Editing a minibinder against a YCII-related domain-containing protein

The binder covers a surface of helices, strands and loops on a YCII-related domain-containing protein from Actinomycetes, where hydrophobic side chains lie among negatively charged glutamates. All structures and binding outcomes described here come from computational prediction, and none has been measured.

Target sequence, possibly one domain of the protein: MPQYAFLIYEKEIPVEDIPPEVMEANLAAPEKIEAMGARIVSEYPMQPGSTATTLQKGGAITDGPFIEGKETVAGVFVVECRDLDQAIAIGKLLPIMDGGIEIRPLHEM

Starting binder, 82 residues: LRNLAGLGPLSSAEIREAVRELIDAFYAAKREGALGDPDVAADLRRFATQIKEQARRNPDFRLAFQPFHQLFDRIDRGPRPQ

This is the structural model for those sequences.
Amino acid sequence: MPQYAFLIYEKEIPVEDIPPEVMEANLAAPEKIEAMGARIVSEYPMQPGSTATTLQKGGAITDGPFIEGKETVAGVFVVECRDLDQAIAIGKLLPIMDGGIEIRPLHEM
Amino acid sequence: LRNLAGLGPLSSAEIREAVRELIDAFYAAKREGALGDPDVAADLRRFATQIKEQARRNPDFRLAFQPFHQLFDRIDRGPRPQ
């Protein structure tokens, strides 16, 4: 089965301000993904964008993410599923606060 | 919050329920203004630690998404000094 990367972009907010419904949906998602016949291959939750270091063309080193903005990559996970339609259904299990989920197929290797 | 110490490995469903209990307790404490109470913070930290131990022992359980790591990190910090 093909594999899809899910790039999670979110505006960084204190965990106290994350609605508990968002936590609940994220808690339920792995079981629902498995029930669809998909498999979570890997997951990489990330520390805040303020911890990022960027290497620029020409050798400059800057603090922060490469693309500066309100939303930063909060995590990446990879799912093995049937097709893009299933990948989209999987993505819809995760609430989007102030950001988005970018779904991108992986090269087969 | 219950005590998970000394239990055998929990199922994924049991760990998920424990995480739900942690979430509920955290946000209840937030609503009551009790997150700064050292006894509340210690109880949350103890339970979170026990959940992480159970998750480590269960390779089928996924506690992978970013909001949970924020939650666990916040609980590990505990009350802020004044």

The binder meets this surface with helix 1, helix 3 and the loop preceding helix 3. Each variant is compared with the parent, the best design so far. Residues belong to the binder unless marked as the target's.

1. What does p.Phe26Tyr, which adds a hydroxyl to a ring in helix 1, do? Result: A predicted loss, so the parent stays. Phe26 rests against target Val15 and Glu16, whereas tyrosine only grazes them. Hydrogen bonds form elsewhere, but Gln70 loses its bond to the backbone of target Ile13. The larger, more polar ring may fit this spot less well.

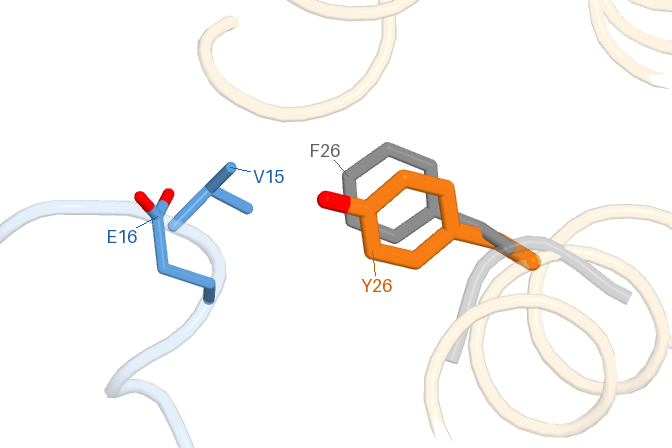
The p.Phe26Tyr edit, with the old side chain in gray, the new one in orange, and target Val15 and Glu16 in blue. These views use one predicted model apiece and draw its polar contacts as dashes; the description keeps to bonds found in a majority of the models.

2. How does the binder fare with p.Arg16Glu in helix 1 and p.Arg74Ser in helix 3? Result: It underperforms in silico, and both edits are dropped. Position 16 trades a salt bridge with target Glu31 for a like charge beside it, while position 74 loses its salt bridge with target Glu16. Poorer charge matching is a likely cause, though neither edit is isolated.

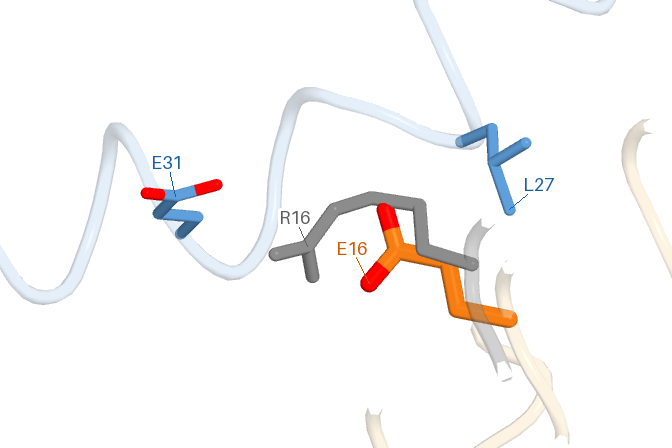
The p.Arg16Glu edit beside target Leu27 and Glu31.

3. What follows from p.Gln70Arg in helix 3? Result: The prediction is about the same, and the parent stays. Like glutamine, arginine touches target Val15 and hydrogen-bonds to the backbone of target Ile13. Its added charge finds no salt bridge.

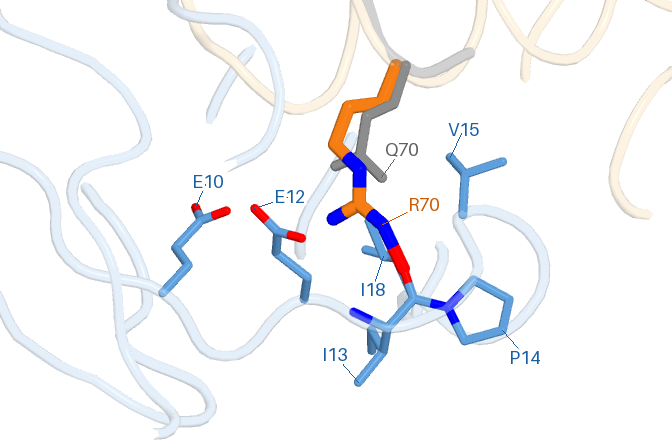
The p.Gln70Arg edit with nearby target residues, including Ile13 and Val15.

4. What is the effect of p.Arg62Met in the loop? Result: The modelled interface holds level, and the edit is not kept. Methionine still lies against target Ile40 and Glu43 but cannot form arginine's salt bridge with the latter, which suggests that this bridge is dispensable.

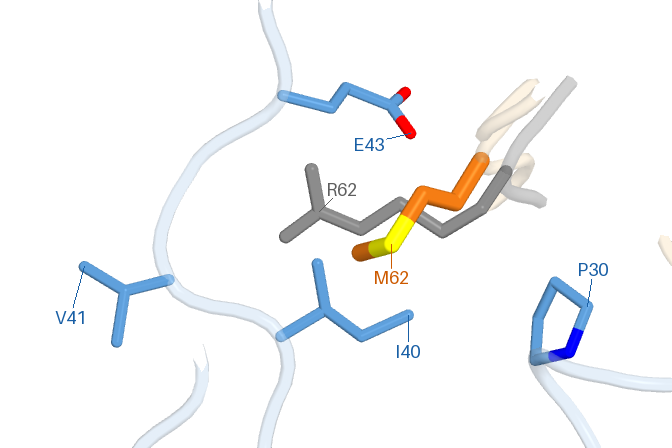
The p.Arg62Met edit with target Pro30, Ile40, Val41 and Glu43.

5. What happens when helix 3 takes p.Gln66Arg and p.Pro67Ile? Result: A predicted gain, and this variant becomes the parent. Arg66 keeps glutamine's contact with target Ala74 and adds salt bridges to target Glu10 and Glu12. Where proline touches only target Met23, Ile67 also reaches target Ile18, Val22 and Asn26. Charge pairing and wider hydrophobic packing could each help, and this variant cannot separate them.

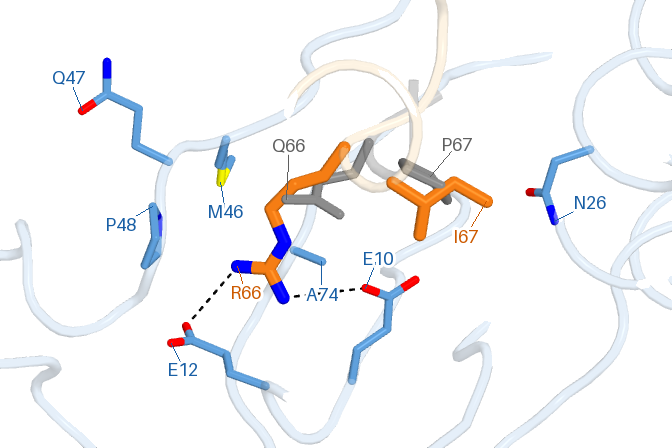
The p.Gln66Arg and p.Pro67Ile edits among target residues including Glu10, Glu12, Asn26 and Ala74.

6. How do p.Arg16Val and p.Arg20Leu in helix 1 compare with the parent? Result: They perform about equally in silico and are not carried forward. Both hydrophobic side chains keep the arginines' contact with target Leu27, and Leu20 also meets target Glu24. Nonpolar packing seems able to stand in for the arginines here.

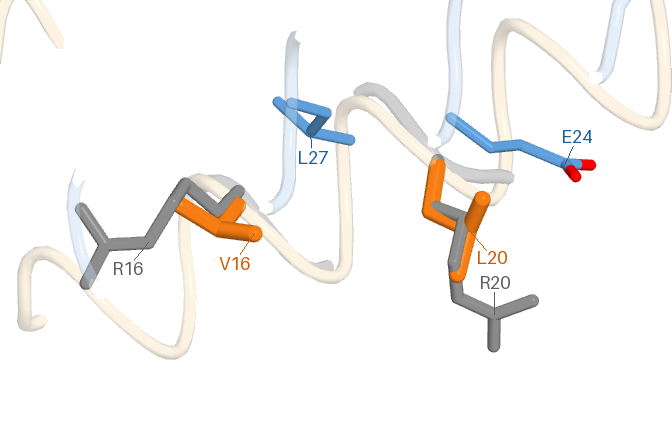
The p.Arg16Val and p.Arg20Leu edits with target Glu24 and Leu27.

7. What about p.Arg20Ile alone, in the same helix? Result: The variant is predicted to bind more weakly, so Arg20 stays. Old and new side chains both touch target Leu27, leaving the loss unexplained by contacts. Isoleucine branches near the backbone and may suit the helix less than arginine or leucine.

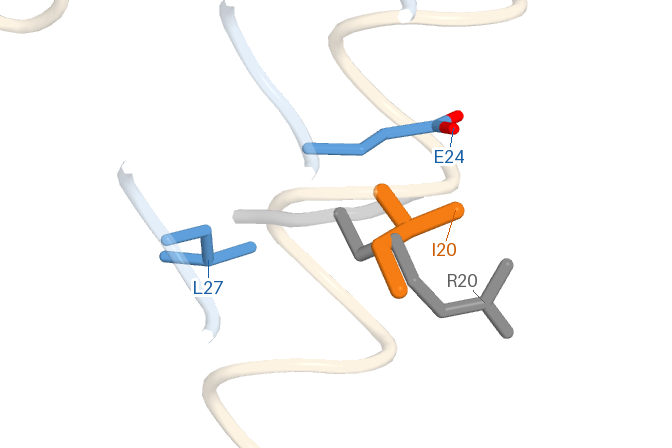
The p.Arg20Ile edit beside target Glu24 and Leu27.

8. What comes of p.Phe65Ile in the loop with p.Ile67Val in helix 3? Result: The modelled interface deteriorates, and the parent is retained. Position 65 loses target Phe77, and position 67 loses target Val22. The Arg66 salt bridge to target Glu12 and the Gln70 hydrogen bond to target Ile13 also disappear. The smaller side chains probably fill the hydrophobic surface less fully, though their shares in the loss are unknown.

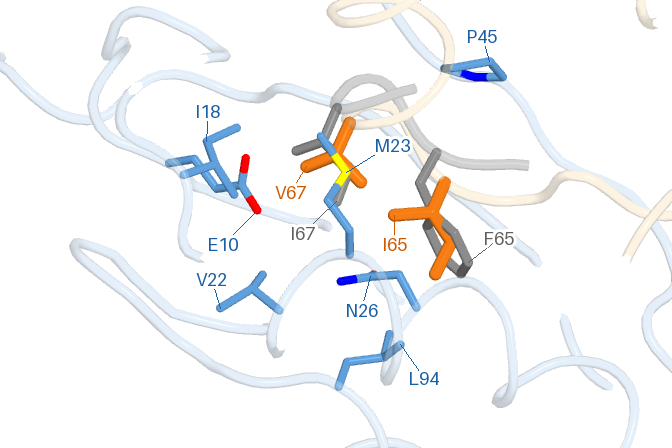
The p.Phe65Ile and p.Ile67Val edits among target residues including Ile18, Val22, Asn26 and Leu94.

9. How does helix 1 respond to p.Asp24Tyr and p.Phe26Asn? Result: A large predicted loss, and neither edit is kept. Tyr24 removes a like charge near target Glu24 but hardly reaches the surface. The binder's new Asn26 makes no lasting contact, abandoning target Val15 and Glu16, and neighboring Tyr27 loses its hydrogen bond to the backbone of target Val15. Removing the phenyl ring plausibly loosens this region, but the edit at 24 may contribute.

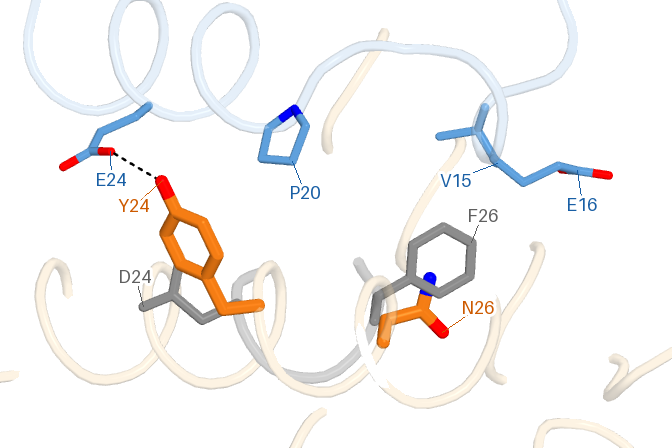
The p.Asp24Tyr and p.Phe26Asn edits with target Val15, Glu16, Pro20 and Glu24.

10. What do p.Phe26Leu in helix 1 and p.Arg66Val in helix 3 do together? Result: The variant is predicted to bind much more weakly and is set aside. Leucine, although hydrophobic, fails to hold target Val15 and Glu16. Val66 touches target Pro45 and Ala74 but gives up the salt bridges to target Glu10 and Glu12. Either edit, or both, could be responsible.

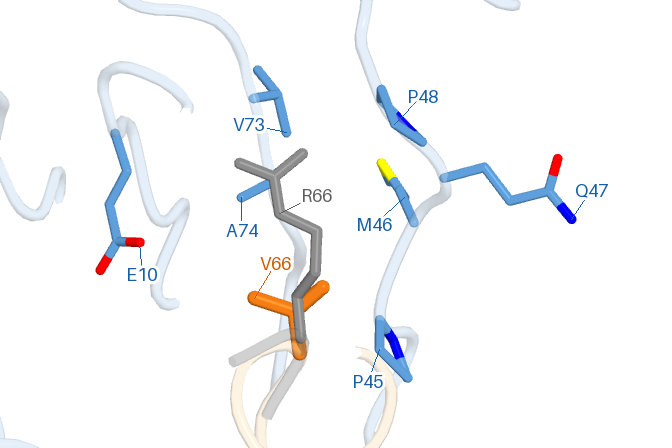
The p.Arg66Val edit among target residues including Glu10, Pro45 and Ala74.

11. What is the outcome of p.Phe68Leu in helix 3? Result: It outperforms the parent in silico and is carried forward. Leucine keeps the contacts with target Asn26 and Leu27 and releases target Met23, while Phe65 gains target Ile8 and Ala29. A smaller residue at 68 may let the nearby ring settle more fully against the target.

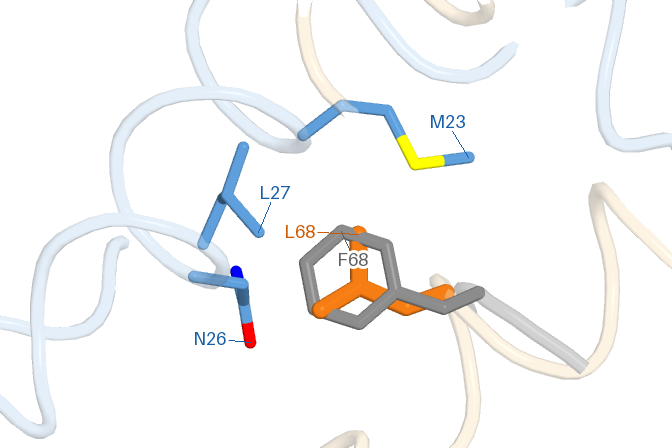
The p.Phe68Leu edit with target Met23, Asn26 and Leu27.

12. How does p.Phe65Ile in the loop fare alongside p.Ile67Gln in helix 3? Result: The modelled interface deteriorates sharply, so the parent stays. Phe65 contacts target Ile8, Asn26, Ala29, Pro30, Phe77 and Leu94, of which Ile65 keeps only Asn26. Gln67 hydrogen-bonds to target Glu10 and Asn26 but leaves target Val22, and Arg66 loses its bridge to target Glu12. The new polar bonds apparently cannot offset what the pair of edits removes.

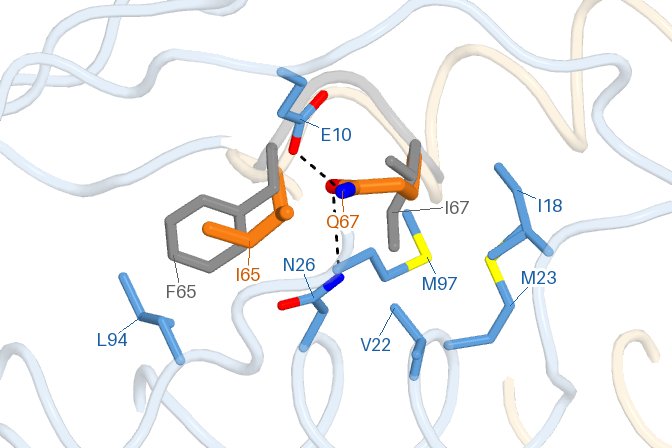
The p.Phe65Ile and p.Ile67Gln edits among target residues including Glu10, Val22, Asn26 and Leu94.

13. What happens with p.Lys30Arg in helix 1 and p.Arg66Lys in helix 3? Result: Predicted binding is essentially unchanged, and neither edit is adopted. Arg30 keeps the contact with target Glu16, adding a hydrogen bond to its backbone and a salt bridge to target Asp17. Lys66 still pairs with target Glu12 but no longer with target Glu10. These charge-preserving edits may each be neutral, or may cancel out.

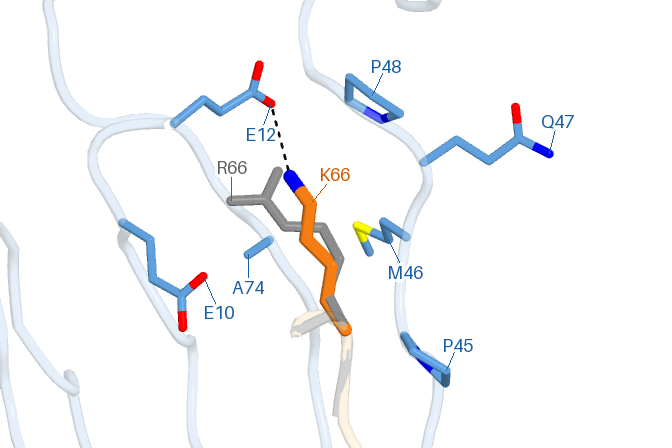
The p.Arg66Lys edit among target residues including Glu10, Glu12 and Ala74.

14. What does p.Ala64Pro do in the loop? Result: The variant is predicted to bind more tightly and becomes the parent. Alanine only brushes target Pro30 and Glu43, whereas proline sits against target Pro30. The backbone of Phe65 also gains a hydrogen bond to target Glu43. Proline's ring restricts the backbone and may hold the loop in a shape that suits the target.

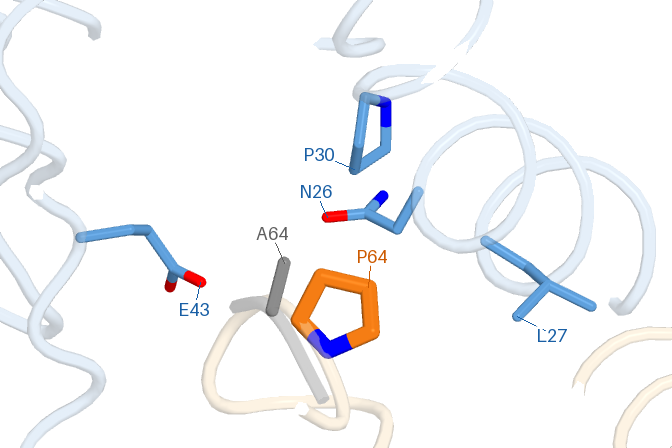
The p.Ala64Pro edit with target Asn26, Leu27, Pro30 and Glu43.

15. What follows from p.Asp24Arg in helix 1 with p.Ile67Pro in helix 3? Result: The variant roughly matches the parent in silico and is not kept. Neither residue at 24 holds a stable contact. Pro67 loses target Ile18 but retains target Val22, Met23 and Asn26. New contacts of Pro64 with target Leu27 and Gln70 with target Val15 may compensate.

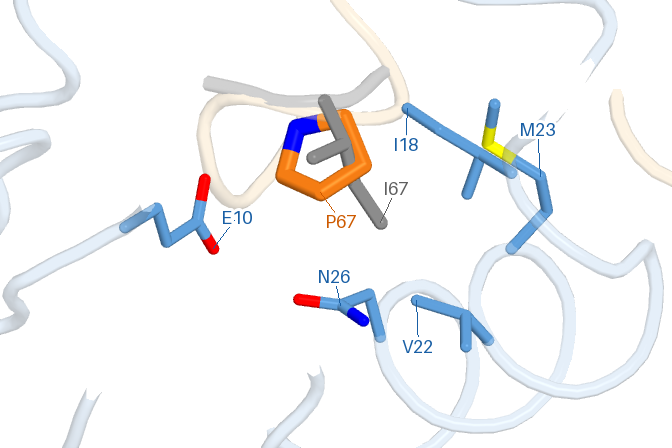
The p.Ile67Pro edit with target Glu10, Ile18, Val22, Met23 and Asn26.

16. What about p.Ile67Pro alone, restoring the starting residue? Result: There is no appreciable predicted change, and Ile67 stays. Proline touches target Val22 and Met23 but loses target Ile18 and Asn26. Isoleucine's wider reach thus seems to matter little in this parent, which points indirectly to Arg66 as the main source of the gain in variant 5.

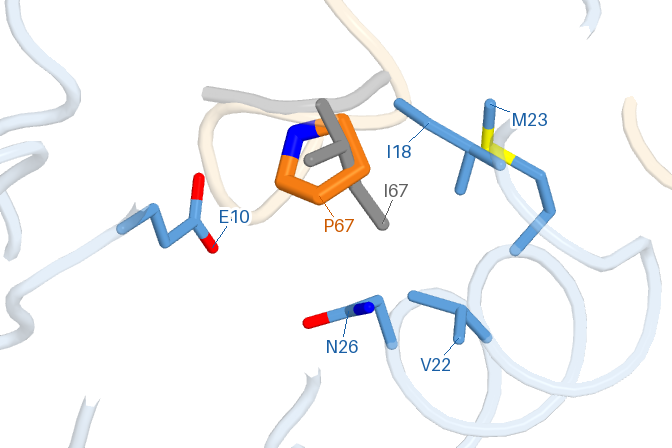
The p.Ile67Pro edit beside target Glu10, Ile18, Val22, Met23 and Asn26.

The best design overall is variant 14, carrying p.Ala64Pro, p.Gln66Arg, p.Pro67Ile and p.Phe68Leu. It far outperforms the starting binder in silico, and its interface is predicted with confidence.

Final binder sequence: LRNLAGLGPLSSAEIREAVRELIDAFYAAKREGALGDPDVAADLRRFATQIKEQARRNPDFRLPFRILHQLFDRIDRGPRPQ

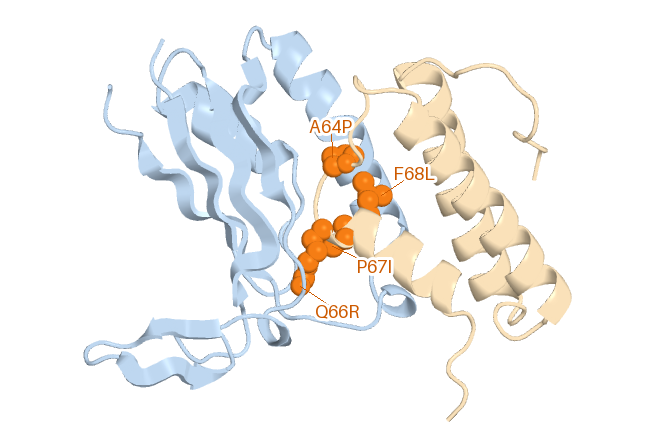
The whole final complex, with the target in pale blue, the binder in pale orange and the side chains that differ from the start as orange spheres.

Against this target, the predictions favor a closely fitted, mostly hydrophobic segment at binder positions 64 to 68. Proline at 64 meets target Pro30, and an aromatic ring at 65 covers the patch around target Ile8, Phe77 and Leu94. A positive side chain appears preferred at 66, facing target Glu10 and Glu12, although the evidence for both 65 and 66 comes from paired edits. Position 67 accepts isoleucine or proline, and 68 does better with leucine than phenylalanine.

In helix 1, the predictions favor phenylalanine at 26 against target Val15 and Glu16. Tyr27 hydrogen-bonds to the target backbone nearby, though no variant tests it. Elsewhere, Arg16 and Arg74 pair with target Glu31 and Glu16, respectively.

The predictions discourage tyrosine at 26 and isoleucine at 20. Less directly, they argue against losing the rings at 26 and 65, removing the charge at 66, or combining an acid at 16 with serine at 74. Extra hydrogen bonds or salt bridges do not by themselves ensure a predicted gain, especially when hydrophobic packing is lost alongside them.